Editing a minibinder against a Pontibacter STAS/SEC14 domain protein

The target is a STAS/SEC14 domain-containing protein from Pontibacter, possibly a single domain of it.

Target sequence: MGKSVLVRNTLMLPDNILEVEKINFRLWIDFDVKLMYTEWILKPSAEEYQEVCNLCVKLIRRHAVECWIADSKLLTGFPTQVQQPILHQVALSLLGCSLKKIARIIEKDSESIIMFENISSSLKERHISDIEVEQFITFEDAADWIGMIRG

Starting binder sequence: MTPAETLAALIRNGTPEEIDALLAEVDRRGSVSVWDVLKAALKDASWDEPAVLLRLMFNHRRRQQ

Predicted structure:
Amino acid sequence: MGKSVLVRNTLMLPDNILEVEKINFRLWIDFDVKLMYTEWILKPSAEEYQEVCNLCVKLIRRHAVECWIADSKLLTGFPTQVQQPILHQVALSLLGCSLKKIARIIEKDSESIIMFENISSSLKERHISDIEVEQFITFEDAADWIGMIRG
Amino acid sequence: MTPAETLAALIRNGTPEEIDALLAEVDRRGSVSVWDVLKAALKDASWDEPAVLLRLMFNHRRRQQ
């Protein structure tokens, strides 16, 4: 009987959501709207980055996620040499799944923008993926694009 | 308090019914859009508040079909 009913009356997390929280990373999946949200809390090691990316692919496929908002602002300064091959493998691992749109939230950082454009261009040249991917500076613009409110 | 500030407070300490009532009142008055209120609340939301706000945004779009 340690928990109070008052703590459970907040609307911090709606129902029908899967949440995963790690020291350096937060994730939830909203099953009503088939949306996954991810956020880096602390910069990872290369091994942690790989492990989290693998988890994201697994959960997207397991739960038929359709939209992914990835807050990657804290990856500013994290080595692109580590990110690029892992993100390329993630893109290949998501082929043929339910995912339709990825919105990546970044800091204004030319290395991150260039890295992601190189991966995206490579996949388009091979006609491998129909997933729409865009980068945004702000969360509200990413949410707006993912929601497709203004067509 | 602005509608966005009220919404943020209701997400933390309110009920789904109070949130629905707020958004319905915003819609009835028409001086600002429900979408703009949702976006304004996102700027100040904590990690947990984005989940609620994202669902509200997606549900709002379903109503606009």

All structures and outcomes described here came from computational prediction, and none was measured in an experiment.

Round 1 applied K43Y/P50Q/R55Y to the starting binder, the initial baseline, and predicted affinity decreased. In the baseline, K43 on helix 3 lay against target E140, and P50 on helix 4 against target F139. R55, also on helix 4, formed salt bridges with target D15, D30 and D32 and a hydrogen bond to the D15 backbone. Tyrosine cannot supply the positive charge that suits this acidic cluster, which may explain the loss. However, the variant could not be placed reliably on the target, and the three edits could not be judged separately. They were discarded.

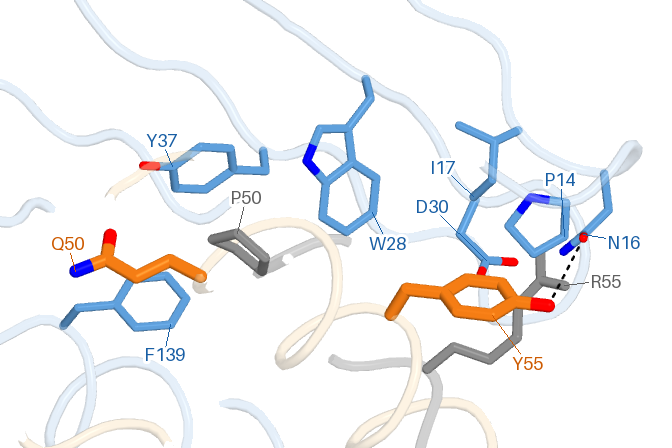
R55Y and P50Q near target P14, D30 and F139, with old side chains in gray, new ones in orange and target residues in blue. Throughout, dashed lines are the polar contacts of just the one model drawn; the discussion ignores those that don't recur across predictions.

Round 2 tried R55Q/R61W, which lowered predicted affinity. Glutamine can form hydrogen bonds but not the salt bridges of binder R55, and tryptophan put a bulky ring where binder R61 had rested on target G147. Again the model found no trustworthy binding arrangement. Both rejected variants had removed the charge at position 55, suggesting that it mattered, although neither tested it alone.

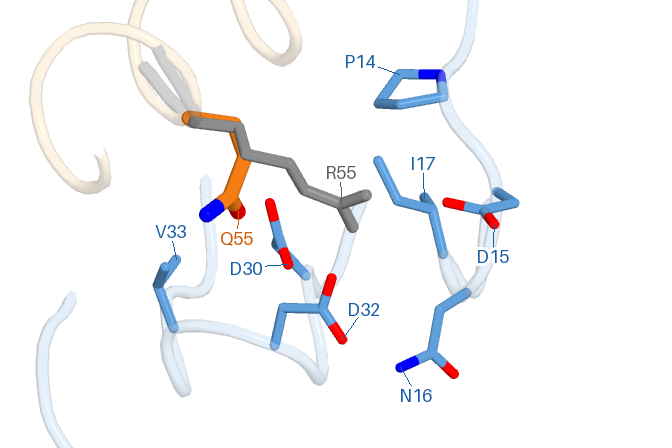
R55Q, laid onto the baseline's pose, near target D15, D30 and D32.

In round 3, L10F/D48L/F58R also brought a decrease in predicted affinity. Binder L10, on helix 1, had no consistent contact with the target. On helix 4, D48 sat close to the like charge of target E19, while F58 lay on target V33, I146 and G147. Removing the repulsion could have helped, but arginine is a poor match for the nonpolar patch under F58. With the variant's placement uncertain, that explanation remained a guess, and the baseline stood.

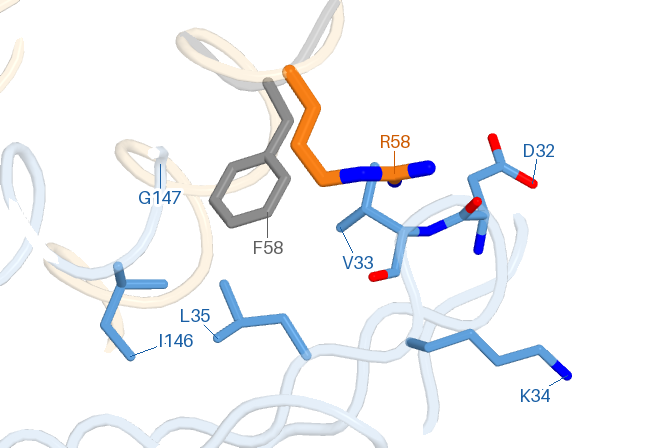
F58R, laid onto the baseline's pose, near target V33, I146 and G147.

Round 4 made the single edit P50K, and predicted affinity increased greatly. Binder P50 had touched only target F139, whereas lysine reached both F139 and Y37. Its long carbon chain can lie along aromatic rings, and replacing proline restores a backbone NH, which may have steadied helix 4. Elsewhere, binder W47 gained contacts with target L27 and Y37, and binder W35 with target G147, suggesting a closer fit overall. This variant became the baseline.

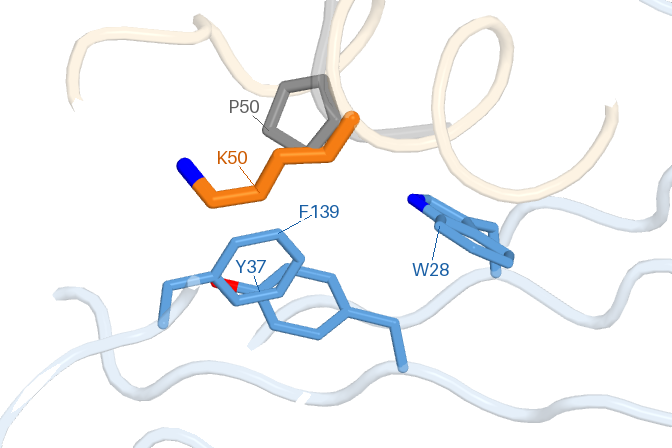
P50K beside target W28, Y37 and F139.

Round 5 added W47F/D48R, and predicted affinity rose. At binder position 47, phenylalanine gave up the tryptophan's hydrogen bond to target E19 but packed against that residue and kept the contacts with R26, L27, W28, Y37 and E39. Its backbone also formed a hydrogen bond with target W28. At position 48, arginine still lay on target L11 and L13, but turned the repulsion with E19 into a salt bridge. The charge reversal was an appealing explanation, though neither edit was tested alone. Both were carried forward, despite lost contacts between binder L54 and target I69 and between binder M57 and target A143.

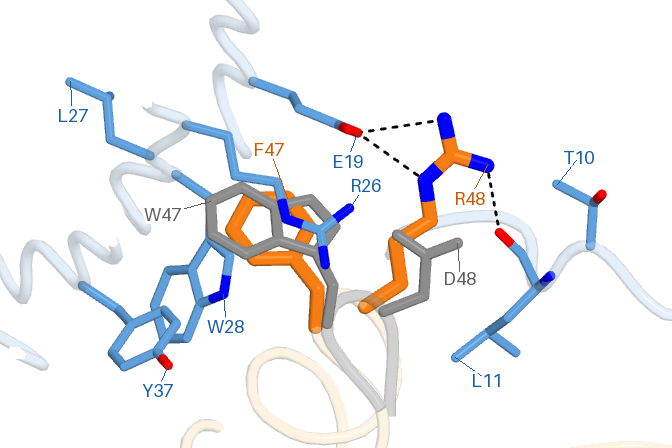
W47F and D48R among target L11, E19, R26, W28 and Y37.

With F47Y/R61L in round 6, predicted affinity was essentially unchanged. Binder Y47 kept most of the phenylalanine's contacts, losing target E19 and adding a hydrogen bond to the target L27 backbone. Binder L61 touched target G147 but could not make the arginine's hydrogen bond to its backbone. Nearby, binder R62 gained a salt bridge with target D32, while binder F58 left G147. These gains and losses may have cancelled, and the edits were not kept.

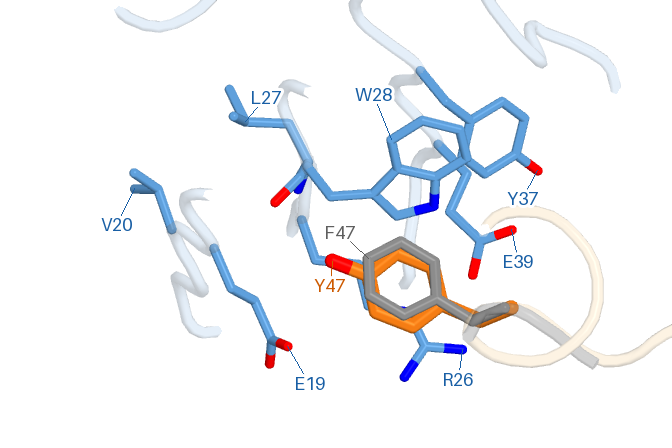
F47Y near target E19, R26, L27, W28 and Y37.

Round 7 tested A9D/K39R/L54M, with no appreciable change in predicted affinity. Binder position 9, on helix 1, made no lasting target contact with either side chain. On helix 3, R39 reproduced the lysine's packing against target E140 and D144 and its salt bridges with D141 and D144. On helix 4, M54 occupied the same hydrophobic site as leucine, formed by target W28, L35, F139 and A143. Both interface edits preserved chemistry and contacts, consistent with the flat result. The baseline was retained.

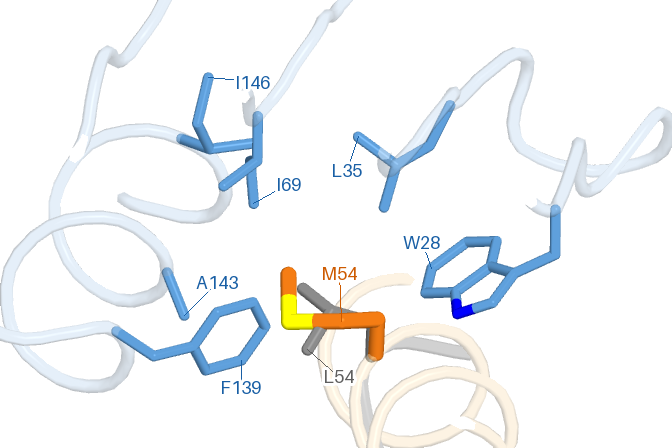
L54M beside target W28, L35, F139 and A143.

Predicted affinity fell when round 8 introduced R48M/M57F. Binder M48 lay against target L13, E19 and W28, but lost the L11 contact and the salt bridge with E19. At position 57 on helix 4, methionine had only grazed target A143, and phenylalanine met G147 instead. Binder R55 gained a salt bridge with target D15, but binder W35, K39 and L54 lost packing against target G147, D144 and A143, respectively. Either the missing charge or displacement by the larger ring could have been responsible, and both edits were dropped.

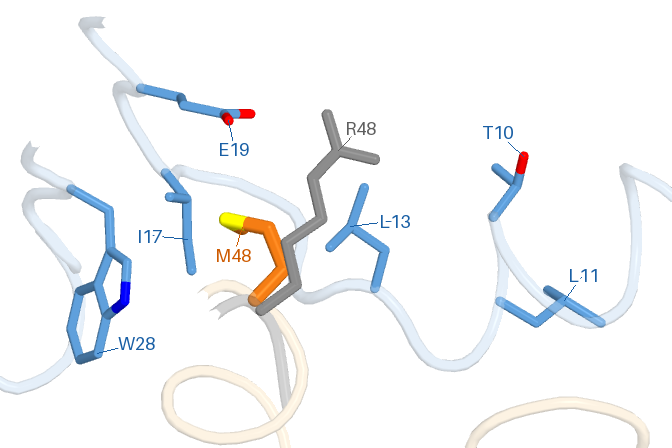
R48M near target L11, L13, E19 and W28.

Round 9 combined L42I/R48L/L54E and reduced predicted affinity. Binder I42, on helix 3, kept the leucine's contacts with target F139 and E140. L48 still covered target L11 and L13 but could not pair its side chain with the charge of E19. E54 lost target A143 and placed a carboxylate among W28, L35 and F139, where shedding water would probably be costly. Binder K39 also lost its salt bridge with target D141. The changes at 48 and 54 seemed the likelier causes, and the variant was set aside.

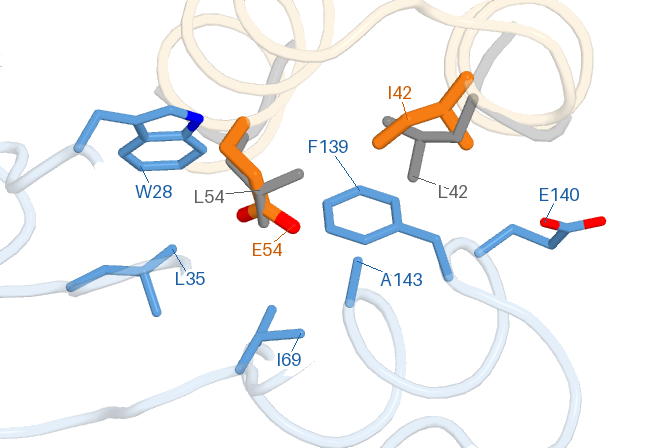
L54E and L42I near target W28, L35, F139 and E140.

R61F/R62F, in round 10, decreased predicted affinity as well. Near the end of helix 4, binder R61 had donated a hydrogen bond to the target G147 backbone, and R62 had brushed target D32 and V33. F61 made only a glancing contact with target R150, and F62 had no stable partner. The rings apparently found little surface to bury. Since leucine at 61 had been tolerated in round 6, the lost hydrogen bond alone was an incomplete explanation. Both arginines stayed.

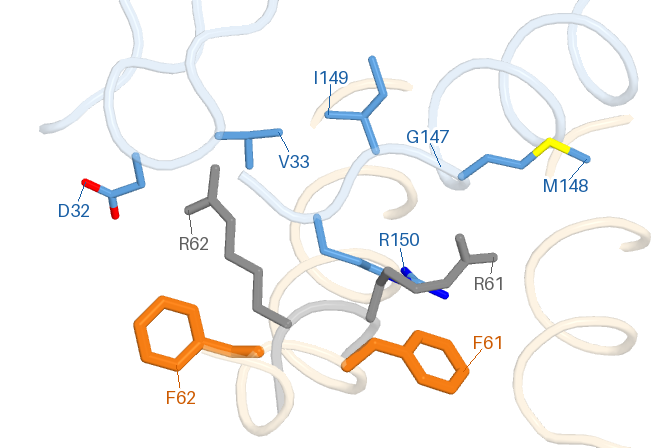
R61F and R62F near target D32, V33, G147 and R150.

Round 11 tried D27Q/K39R/L54H, and predicted affinity held about level. Binder position 27, on helix 2, remained off the interface. R39 kept the lysine's salt bridges and added a hydrogen bond to the target E140 backbone. H54 touched target L35 and A143 but no longer W28 or F139. Binder F58 also lost target I146 and G147, while binder M57 gained A143 and R61 gained a hydrogen bond to the D144 backbone. The gains may have offset the thinner packing, and histidine, which can stay neutral, may suit this site better than glutamate. The baseline did not change.

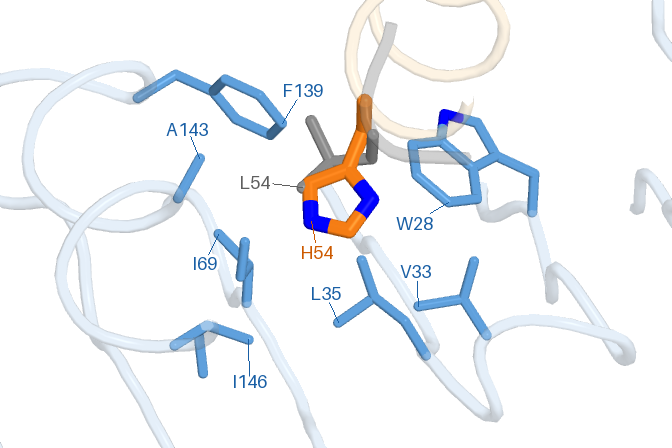
L54H near target W28, L35, F139 and A143.

Round 12 made L42A/K50I/A51E, and predicted affinity dropped sharply. Alanine shortened binder L42, which had covered target F139 and E140. Isoleucine replaced the K50 that had helped so much in round 4. Glutamate put a larger, charged side chain where binder A51, on helix 4, sat against target W28. Each could have done harm, but the model gave no dependable complex from which to tell. None was carried forward.

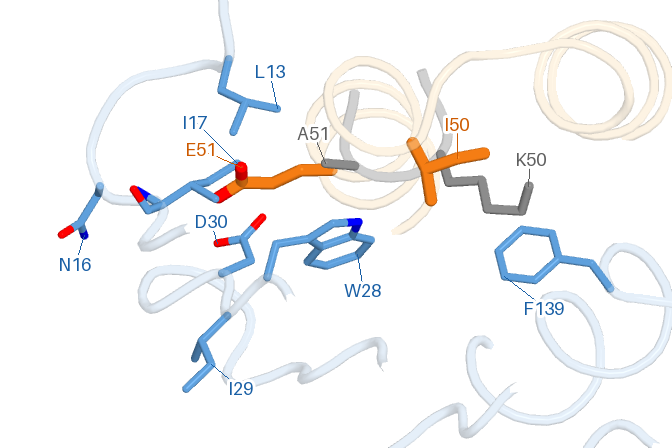
A51E and K50I, laid onto the baseline's pose, near target W28, D30 and F139.

In round 13, R48K/A51Y caused a large decrease in predicted affinity. Binder K48 touched only target L11, losing L13 and the E19 salt bridge despite keeping a positive charge. Y51 reached target L13, P14 and I17 as well as W28, while binder V52 lost P14. New contacts appeared elsewhere, including binder I19 with target M12, so a wider footprint was no guarantee of improvement. The tyrosine may have crowded a spot suited to alanine, or lysine may have lacked the reach of arginine. The variant was rejected.

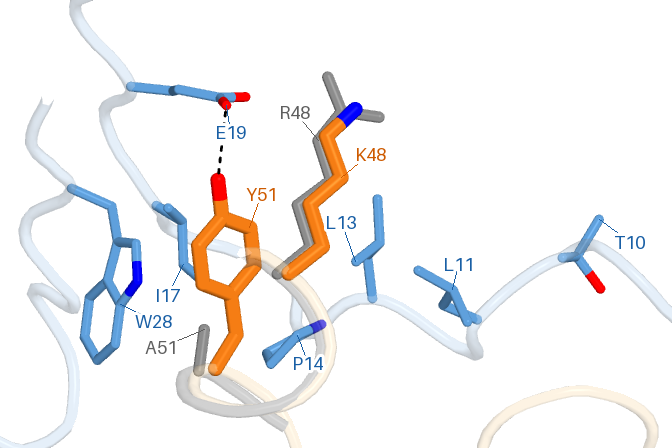
A51Y and R48K near target L11, L13, P14, E19 and W28.

Round 14 tested L42I/F47I/V52A, and predicted affinity fell steeply. Binder I42 again preserved its contacts. I47, however, retained only target R26 and Y37, losing the rest of the ring's packing and the backbone hydrogen bond to W28. A52, on helix 4, kept target P14 but no longer reached L11. Binder R48 also lost its salt bridge with target E19, and binder K50 lost Y37. A flat aromatic ring at 47 probably helped seat this whole region, although V52A may have shared the blame. The baseline remained.

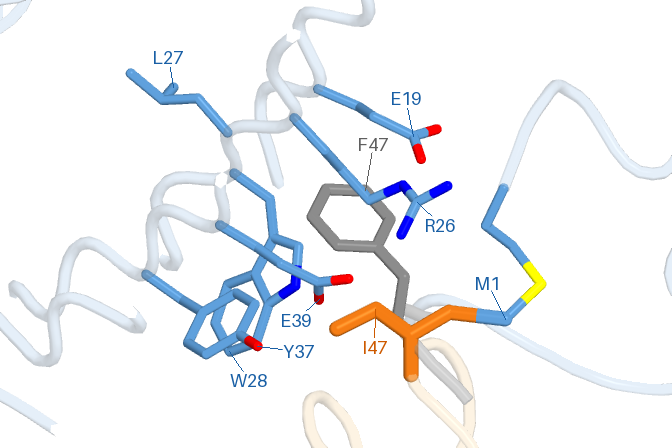
F47I near target E19, R26, L27, W28 and Y37.

Round 15 introduced L38F/K39R/M57A, and predicted affinity increased. Binder L38, on helix 3, had made no consistent contact, but phenylalanine reached target I149. R39 also met I149 and kept the salt bridge with D144, though not with D141. The small A57 only skimmed target M148 and I149. Binder W35 gave up its hydrogen bond to D144 and its contact with G147 to lie along target I149, R150 and G151. The binder thus engaged the target's C-terminal tail, perhaps because the ring offered a hydrophobic surface and alanine made room. K39R had appeared in two neutral rounds, which pointed toward the other edits without isolating either. All three entered the baseline.

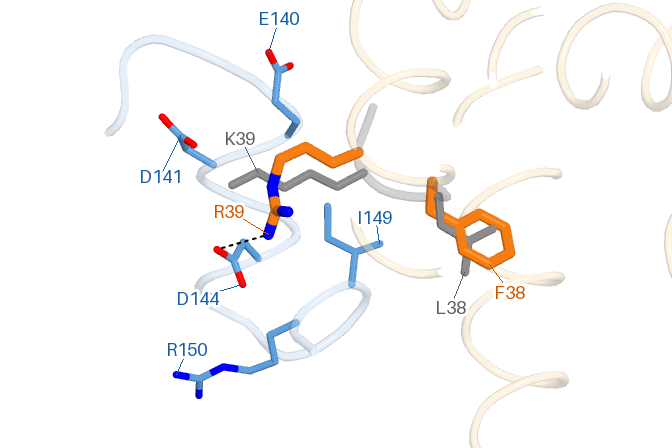
K39R and L38F near target E140, D144 and I149.

Round 16 made the single edit E49R, which decreased predicted affinity. Binder E49, on helix 4, had rested against target L11, whereas arginine made no persistent contact. Neighbouring R48 also lost its hydrogen bond to the L11 backbone. A positive charge between binder R48 and K50 may have unsettled this stretch of helix, and the edit was not kept.

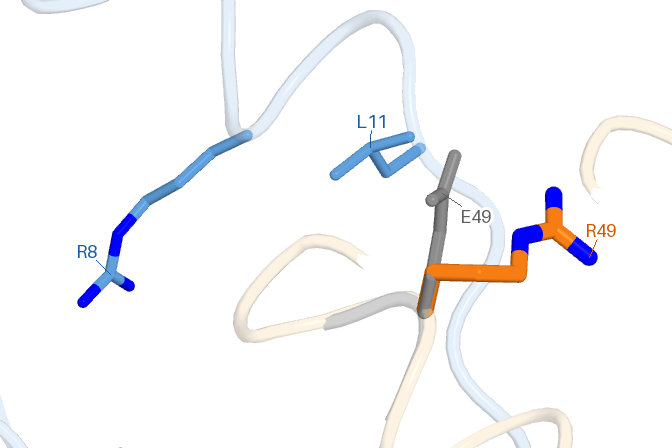
E49R near target R8 and L11.

The best design overall was the round 15 baseline, carrying L38F/K39R/W47F/D48R/P50K/M57A. Its predicted affinity was far higher than that of the starting binder, and its interface was modelled with confidence.

Final binder sequence: MTPAETLAALIRNGTPEEIDALLAEVDRRGSVSVWDVFRAALKDASFREKAVLLRLAFNHRRRQQ

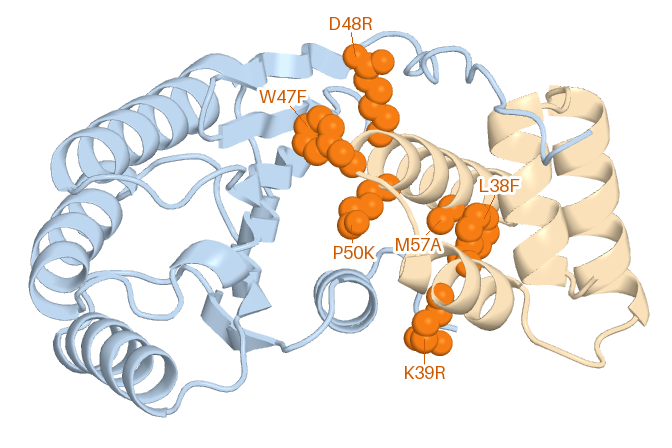
The whole final complex, with the target in pale blue, the binder in pale orange and side chains that differ from the start as orange spheres.

Against this target, the predictions favor an interface carried by binder helix 4 and supported by helix 3. On helix 4 they favor an aromatic ring at 47 against target R26, L27, W28 and Y37, lysine at 50 along Y37 and F139, and a small residue at 51 against W28. Valine at 52, leucine or methionine at 54 and phenylalanine at 58 suit the neighbouring nonpolar surfaces. Arginine is favored at 48 for target E19 and at 55 for the acidic cluster around D30 and D32. On helix 3, the predictions favor leucine at 42 on target F139, a positive side chain at 39 for D144, and W35 and F38 against the target's tail, together with alanine at 57.

The predictions argue against proline at 50 and arginine at 49, each shown by a single edit. Less certainly, because the edits came in groups, they disfavor replacing the arginines at 48 or 55, losing the ring at 47, enlarging 51, placing an acid at 54 or a base at 58, and putting aromatic rings at 57, 61 or 62.